The binder covers a patch of the HTH-type transcriptional regulator FrlR, from Alphaproteobacteria, where nonpolar proline, alanine and methionine side chains lie beside a group of aspartates. All structures here are modeled, so read every effect on binding as a prediction.

Target sequence: MTLTDTNSWTGIREVLLRRIHNRIWQPGELIPHEADLAEEFGCARTTVNRALRDLAESGLVIRKRRAGTRVAINPPQRATLTIPIIREEVESLGRSYRHSVLERNLRALPPMLHGAFQVSLSEDVLFLKTLHFSDERPYAFEERHINLDAAPDARDLAFNEISANEWLVHNAPYTHGDLSFFAVNADETLCRKLDATTGMALFAMERITWAGEMPITHVRLIFAPGYRMRTEI

Starting binder, an 85-residue minibinder: MSEEERELIEEMMEILREIKEELNKILAKLFKLRKGIYRLMKATESSEKKKKLKKMYKGVFKIAQAVAKAIRITDDMLSMLSRML

At the start, the binder's first helix sets L27 and F31 against the nonpolar area, while Y38 and K42 meet target D156. Its second helix places F61 and A68 against target P173. Every change below is in the binder.

## Variant 1

Up, down, or flat: predicted binding after F31I?

Result: Up. In the first helix, phenylalanine contacts target A150, P173, A211 and M214, whereas isoleucine keeps only M214. However, binder L27 now reaches target P173, and binder K35 reaches target P152. The smaller nonpolar side chain may let its neighbors settle closer. F31I becomes the running best.

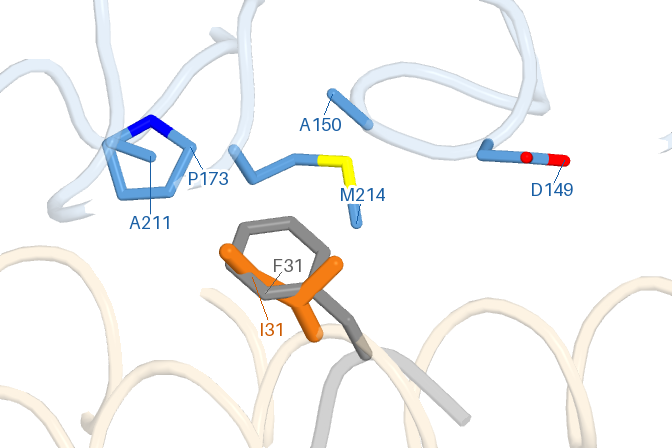
F31I near target P173, A211 and M214, with the old side chain gray, the new one orange and target residues blue. These views use one predicted model apiece and draw its polar contacts as dashes; only those that persist from model to model count as bonds in the text.

## Variant 2

Is predicted binding lost with N24S/I31D?

Result: Yes, it declines sharply, and no reliable bound arrangement emerges. In the running best, binder N24 only grazes target G212, while I31 rests against target M214. Burying aspartate's charge beside methionine is probably costly, though N24S may contribute.

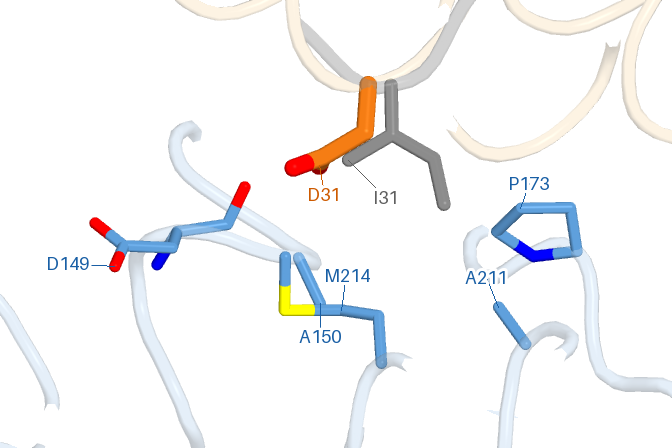
I31D overlaid on the earlier pose, near target A211 and M214.

## Variant 3

Is L27H/F61Y/A68L/I71V predicted to be a stronger binder?

Result: No, a much weaker one, with its placement uncertain. Binder L27, F61 and A68 normally surround target P173, and I71 meets target T175. Added polarity at 27 and 61 or bulk at 68 could spoil that fit, but these effects cannot be separated.

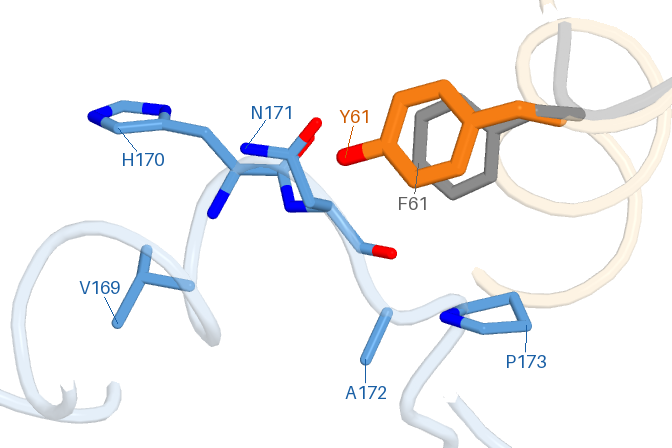
F61Y overlaid on the earlier pose, near target H170 to P173.

## Variant 4

Would Q65R/D75S disrupt binding in the model?

Result: No, binding looks undisturbed. On the second helix, arginine at 65 skims target H170 and P173 just as glutamine does, and neither residue at 75 holds a lasting contact. The running best stays.

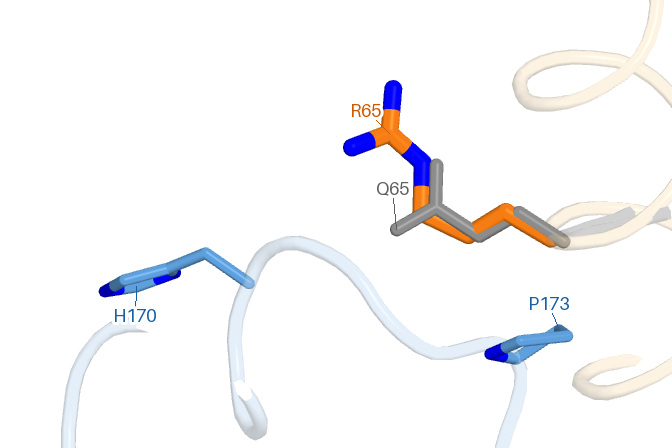
Q65R beside target H170 and P173.

## Variant 5

So if I introduce K35N/Y38K/Y57R/F61W, does predicted binding go down?

Result: Yes, it drops steeply. Binder position 35 loses its salt bridge to target D149. The new K38 forms one instead, but gives up tyrosine's hydrogen bond to target D156, and R57 loses the hydrogen bonds to target D153. The binder moves, with W61 lying against target A150, P152 and P173. Opposite charge alone apparently cannot replace the tyrosines' fit, although neither is tested separately.

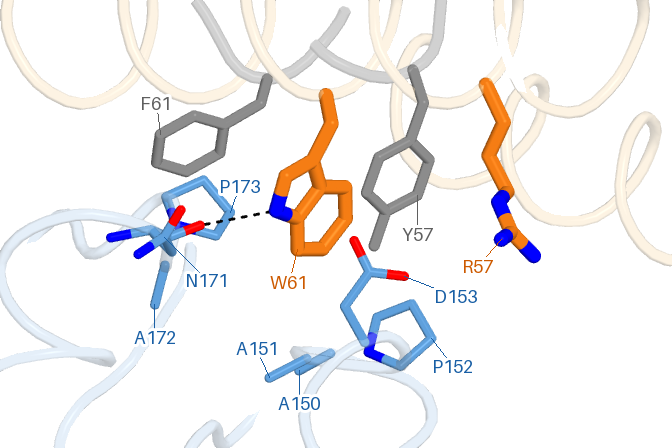
F61W and Y57R near target P152, D153 and P173.

## Variant 6

Up, down, or flat: expected binding after R34I/F61W/Q65T/R72H?

Result: Far down, with no dependable docking. In the running best, binder R34 pairs with target D153 and hydrogen-bonds to the backbone of A150 and N171, while binder R72 bonds to the backbone of target Y174. Isoleucine's side chain cannot make such bonds, and histidine has less reach. Crowding by W61 is another possible cause.

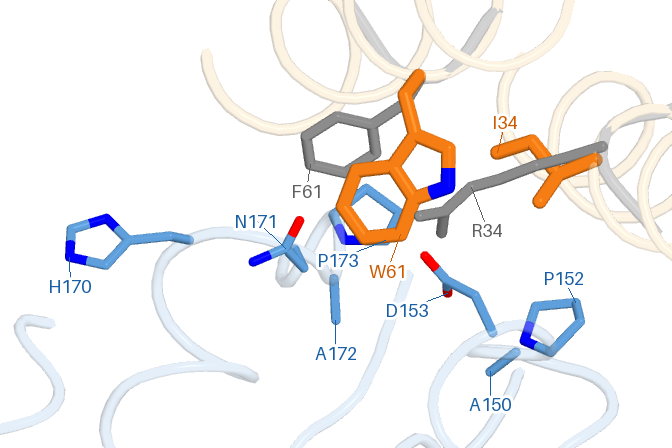
F61W and R34I overlaid on the earlier pose, near target D153, N171 and P173.

## Variant 7

Is binding lost in the model with Y38Q/A68E?

Result: Yes, it declines heavily, and the binder cannot be placed with confidence. Binder Y38 normally lies across target P152, D153 and D156, a broad contact that glutamine may not reproduce. Glutamate at 68 would also push a charge toward nonpolar target P173. Either could be responsible.

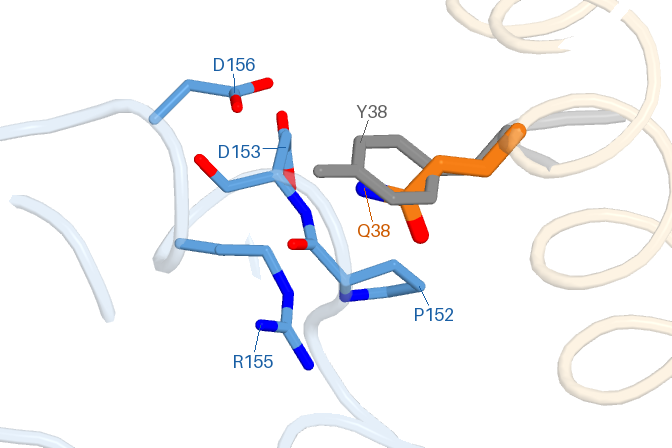
Y38Q overlaid on the earlier pose, near target P152, D153 and D156.

## Variant 8

Is Y38L/A64R expected to be a stronger binder?

Result: No, it is far weaker, and its position is unresolved. Leucine lacks the hydroxyl that binder Y38 offers target D156. Binder A64 sits against target P173, where arginine probably has too little room.

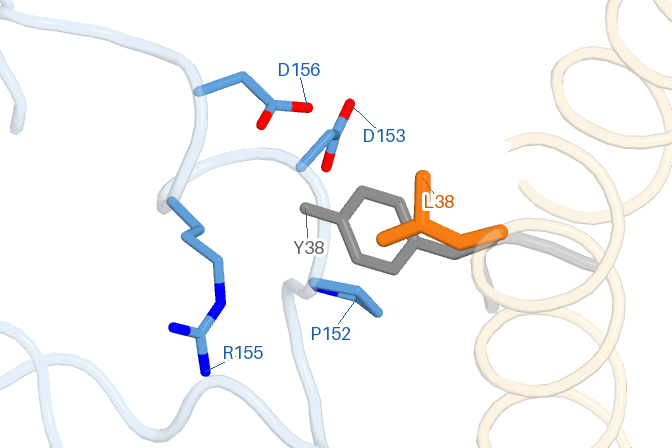
Y38L overlaid on the earlier pose, near target P152, D153 and D156.

## Variant 9

Would Q65N/S79F disrupt predicted binding?

Result: No, it enhances binding. On the second helix, N65 brushes target A172 and P173, where glutamine brushes H170 and P173. F79 lightly meets target Q77, where serine has no stable partner. Such faint contacts do not explain the gain. Both changes enter the running best.

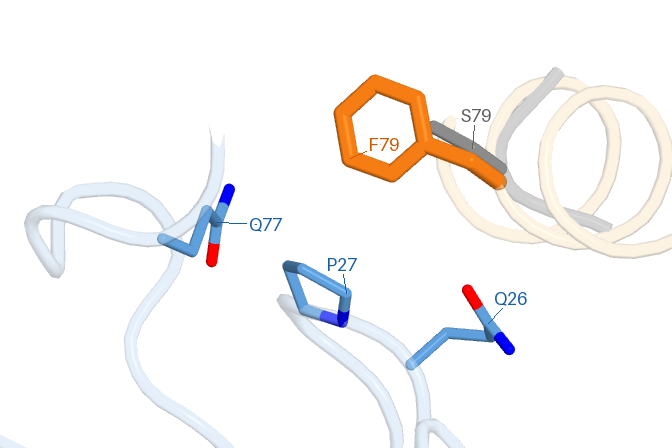
S79F near target Q26, P27 and Q77.

## Variant 10

So if I introduce E10W, does computed binding go down?

Result: No, it holds steady. Neither side chain, early in the first helix, stays in touch with the target. The binder repositions and its K35 gains a salt bridge to target E123, without a clear benefit. The running best is unchanged.

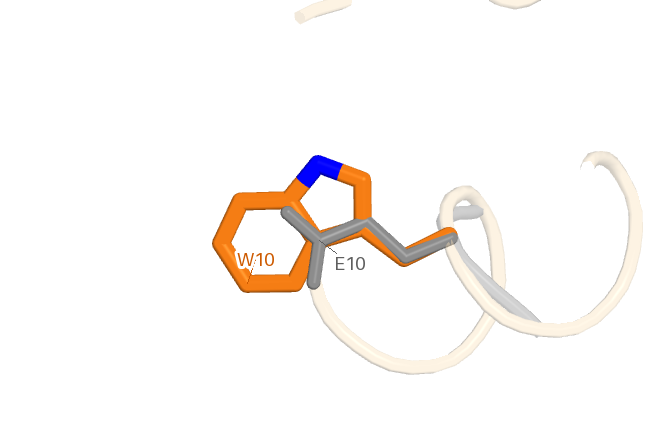
E10W, with no target residue close enough to draw.

## Variant 11

Up, down, or flat: predicted binding after L78K?

Result: Flat. Binder L78, late in the second helix, leans on target Q26. Lysine loses that contact, which therefore seems to matter little. The change is not kept.

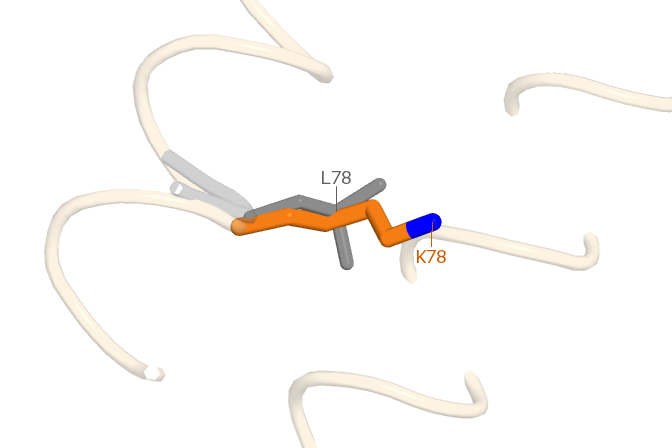
L78K, with no target residue near enough to show.

## Variant 12

Is predicted binding lost with L27K/A68F?

Result: Yes, it falls greatly, leaving no trustworthy bound structure. Lysine puts a charge where binder L27 meets target P173 and A211. Phenylalanine puts a large ring where A68 fits against that same proline. Both plausibly hurt.

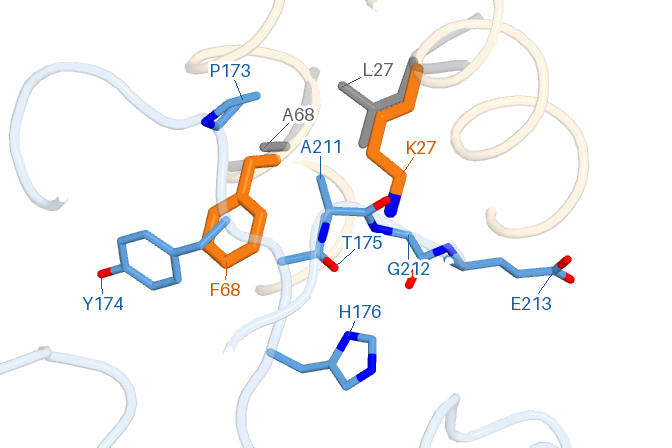
A68F and L27K overlaid on the earlier pose, near target P173, Y174 and A211.

## Variant 13

Is L78M a stronger binder in the model?

Result: No, it binds about as well. Methionine, though nonpolar, also lets go of target Q26, supporting the idea that this contact is dispensable. The running best keeps leucine.

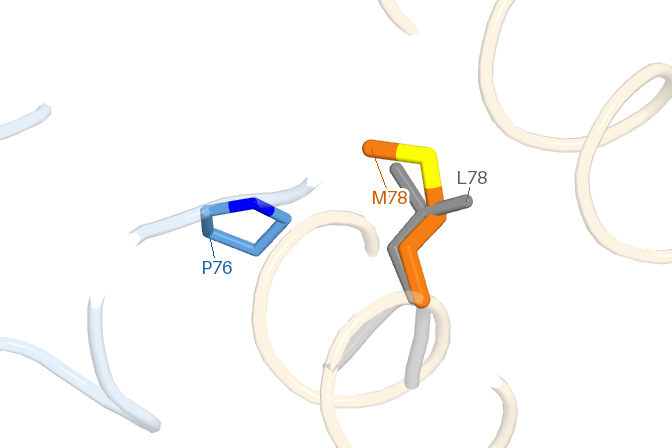
L78M near target P76.

## Variant 14

Would F61G/A64R/A68Q/L78Q disrupt modeled binding?

Result: Yes, severely, and no convincing complex forms. Glycine removes the binder ring covering target H170 to P173 and may loosen the helix, while both alanines facing target P173 become larger and polar. These seem likelier causes than L78Q, since position 78 tolerates other changes.

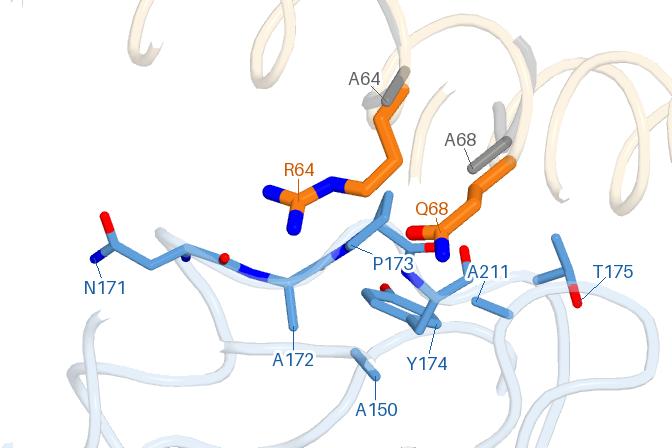
A68Q and A64R overlaid on the earlier pose, near target A172, P173 and Y174.

## Variant 15

So if I introduce E10W/I31L/F61I/S82V, does predicted binding go down?

Result: No, it goes up. The binder shifts, and its W10 now lies against target L17 and H21. V82 nestles against target L60 and P75, where serine only grazes P27. L31 retains target M214, while I61 touches the target's H170 to P173 stretch more lightly than phenylalanine. Binder N65 gains a hydrogen bond to the backbone of target H170, though binder L27 loses target P173.

The wider nonpolar footprint may explain the gain. E10W alone makes little difference, so any benefit from it seems to depend on the accompanying changes. All four are carried forward.

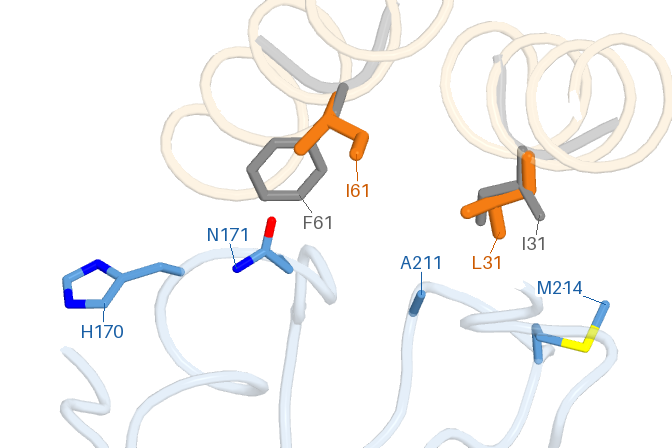
F61I and I31L near target H170, N171, A211 and M214.

## What the target wants

The overall best is variant 15, carrying E10W/I31L/F61I/Q65N/S79F/S82V relative to the preceding lineage's original residues, with position 31 passing from phenylalanine through isoleucine to leucine. It is predicted to bind far better than the start, with a confidently modeled interface.

Final binder: MSEEERELIWEMMEILREIKEELNKILAKLLKLRKGIYRLMKATESSEKKKKLKKMYKGVIKIANAVAKAIRITDDMLFMLVRML

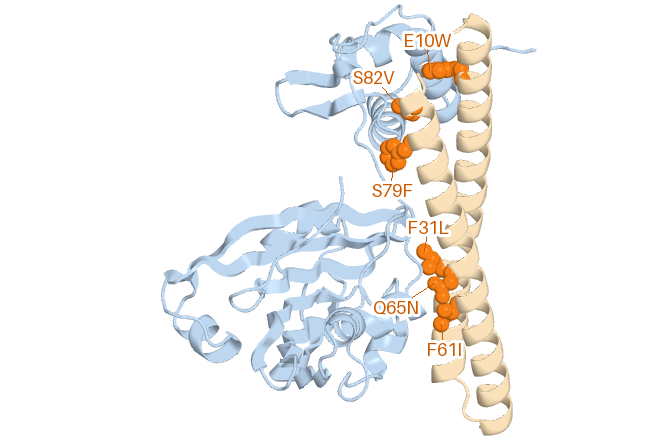
The final complex, with the target pale blue, the binder pale orange and side chains that differ from the start as orange spheres.

The predictions favor a snug nonpolar center: leucine at binder 27 against target A211, isoleucine or leucine at 31 against target M214, and alanines at 64 and 68 against target P173. Position 61 accommodates phenylalanine or, alongside other changes, isoleucine.

Around this center, they favor keeping binder R34, K35, Y38, K42 and Y57, whose positive charges and hydroxyls meet target D149, D153 and D156. Binder N65 and R72 bond to the target backbone. At the edges, nonpolar W10 and V82 extend the interface, while 75 and 78 appear tolerant.

The predictions argue against charge at binder 27 or 31, bulk at 64 or 68, and replacing Y38 or R34. Each warning comes from variants with several changes, so the cost of any single one remains an inference.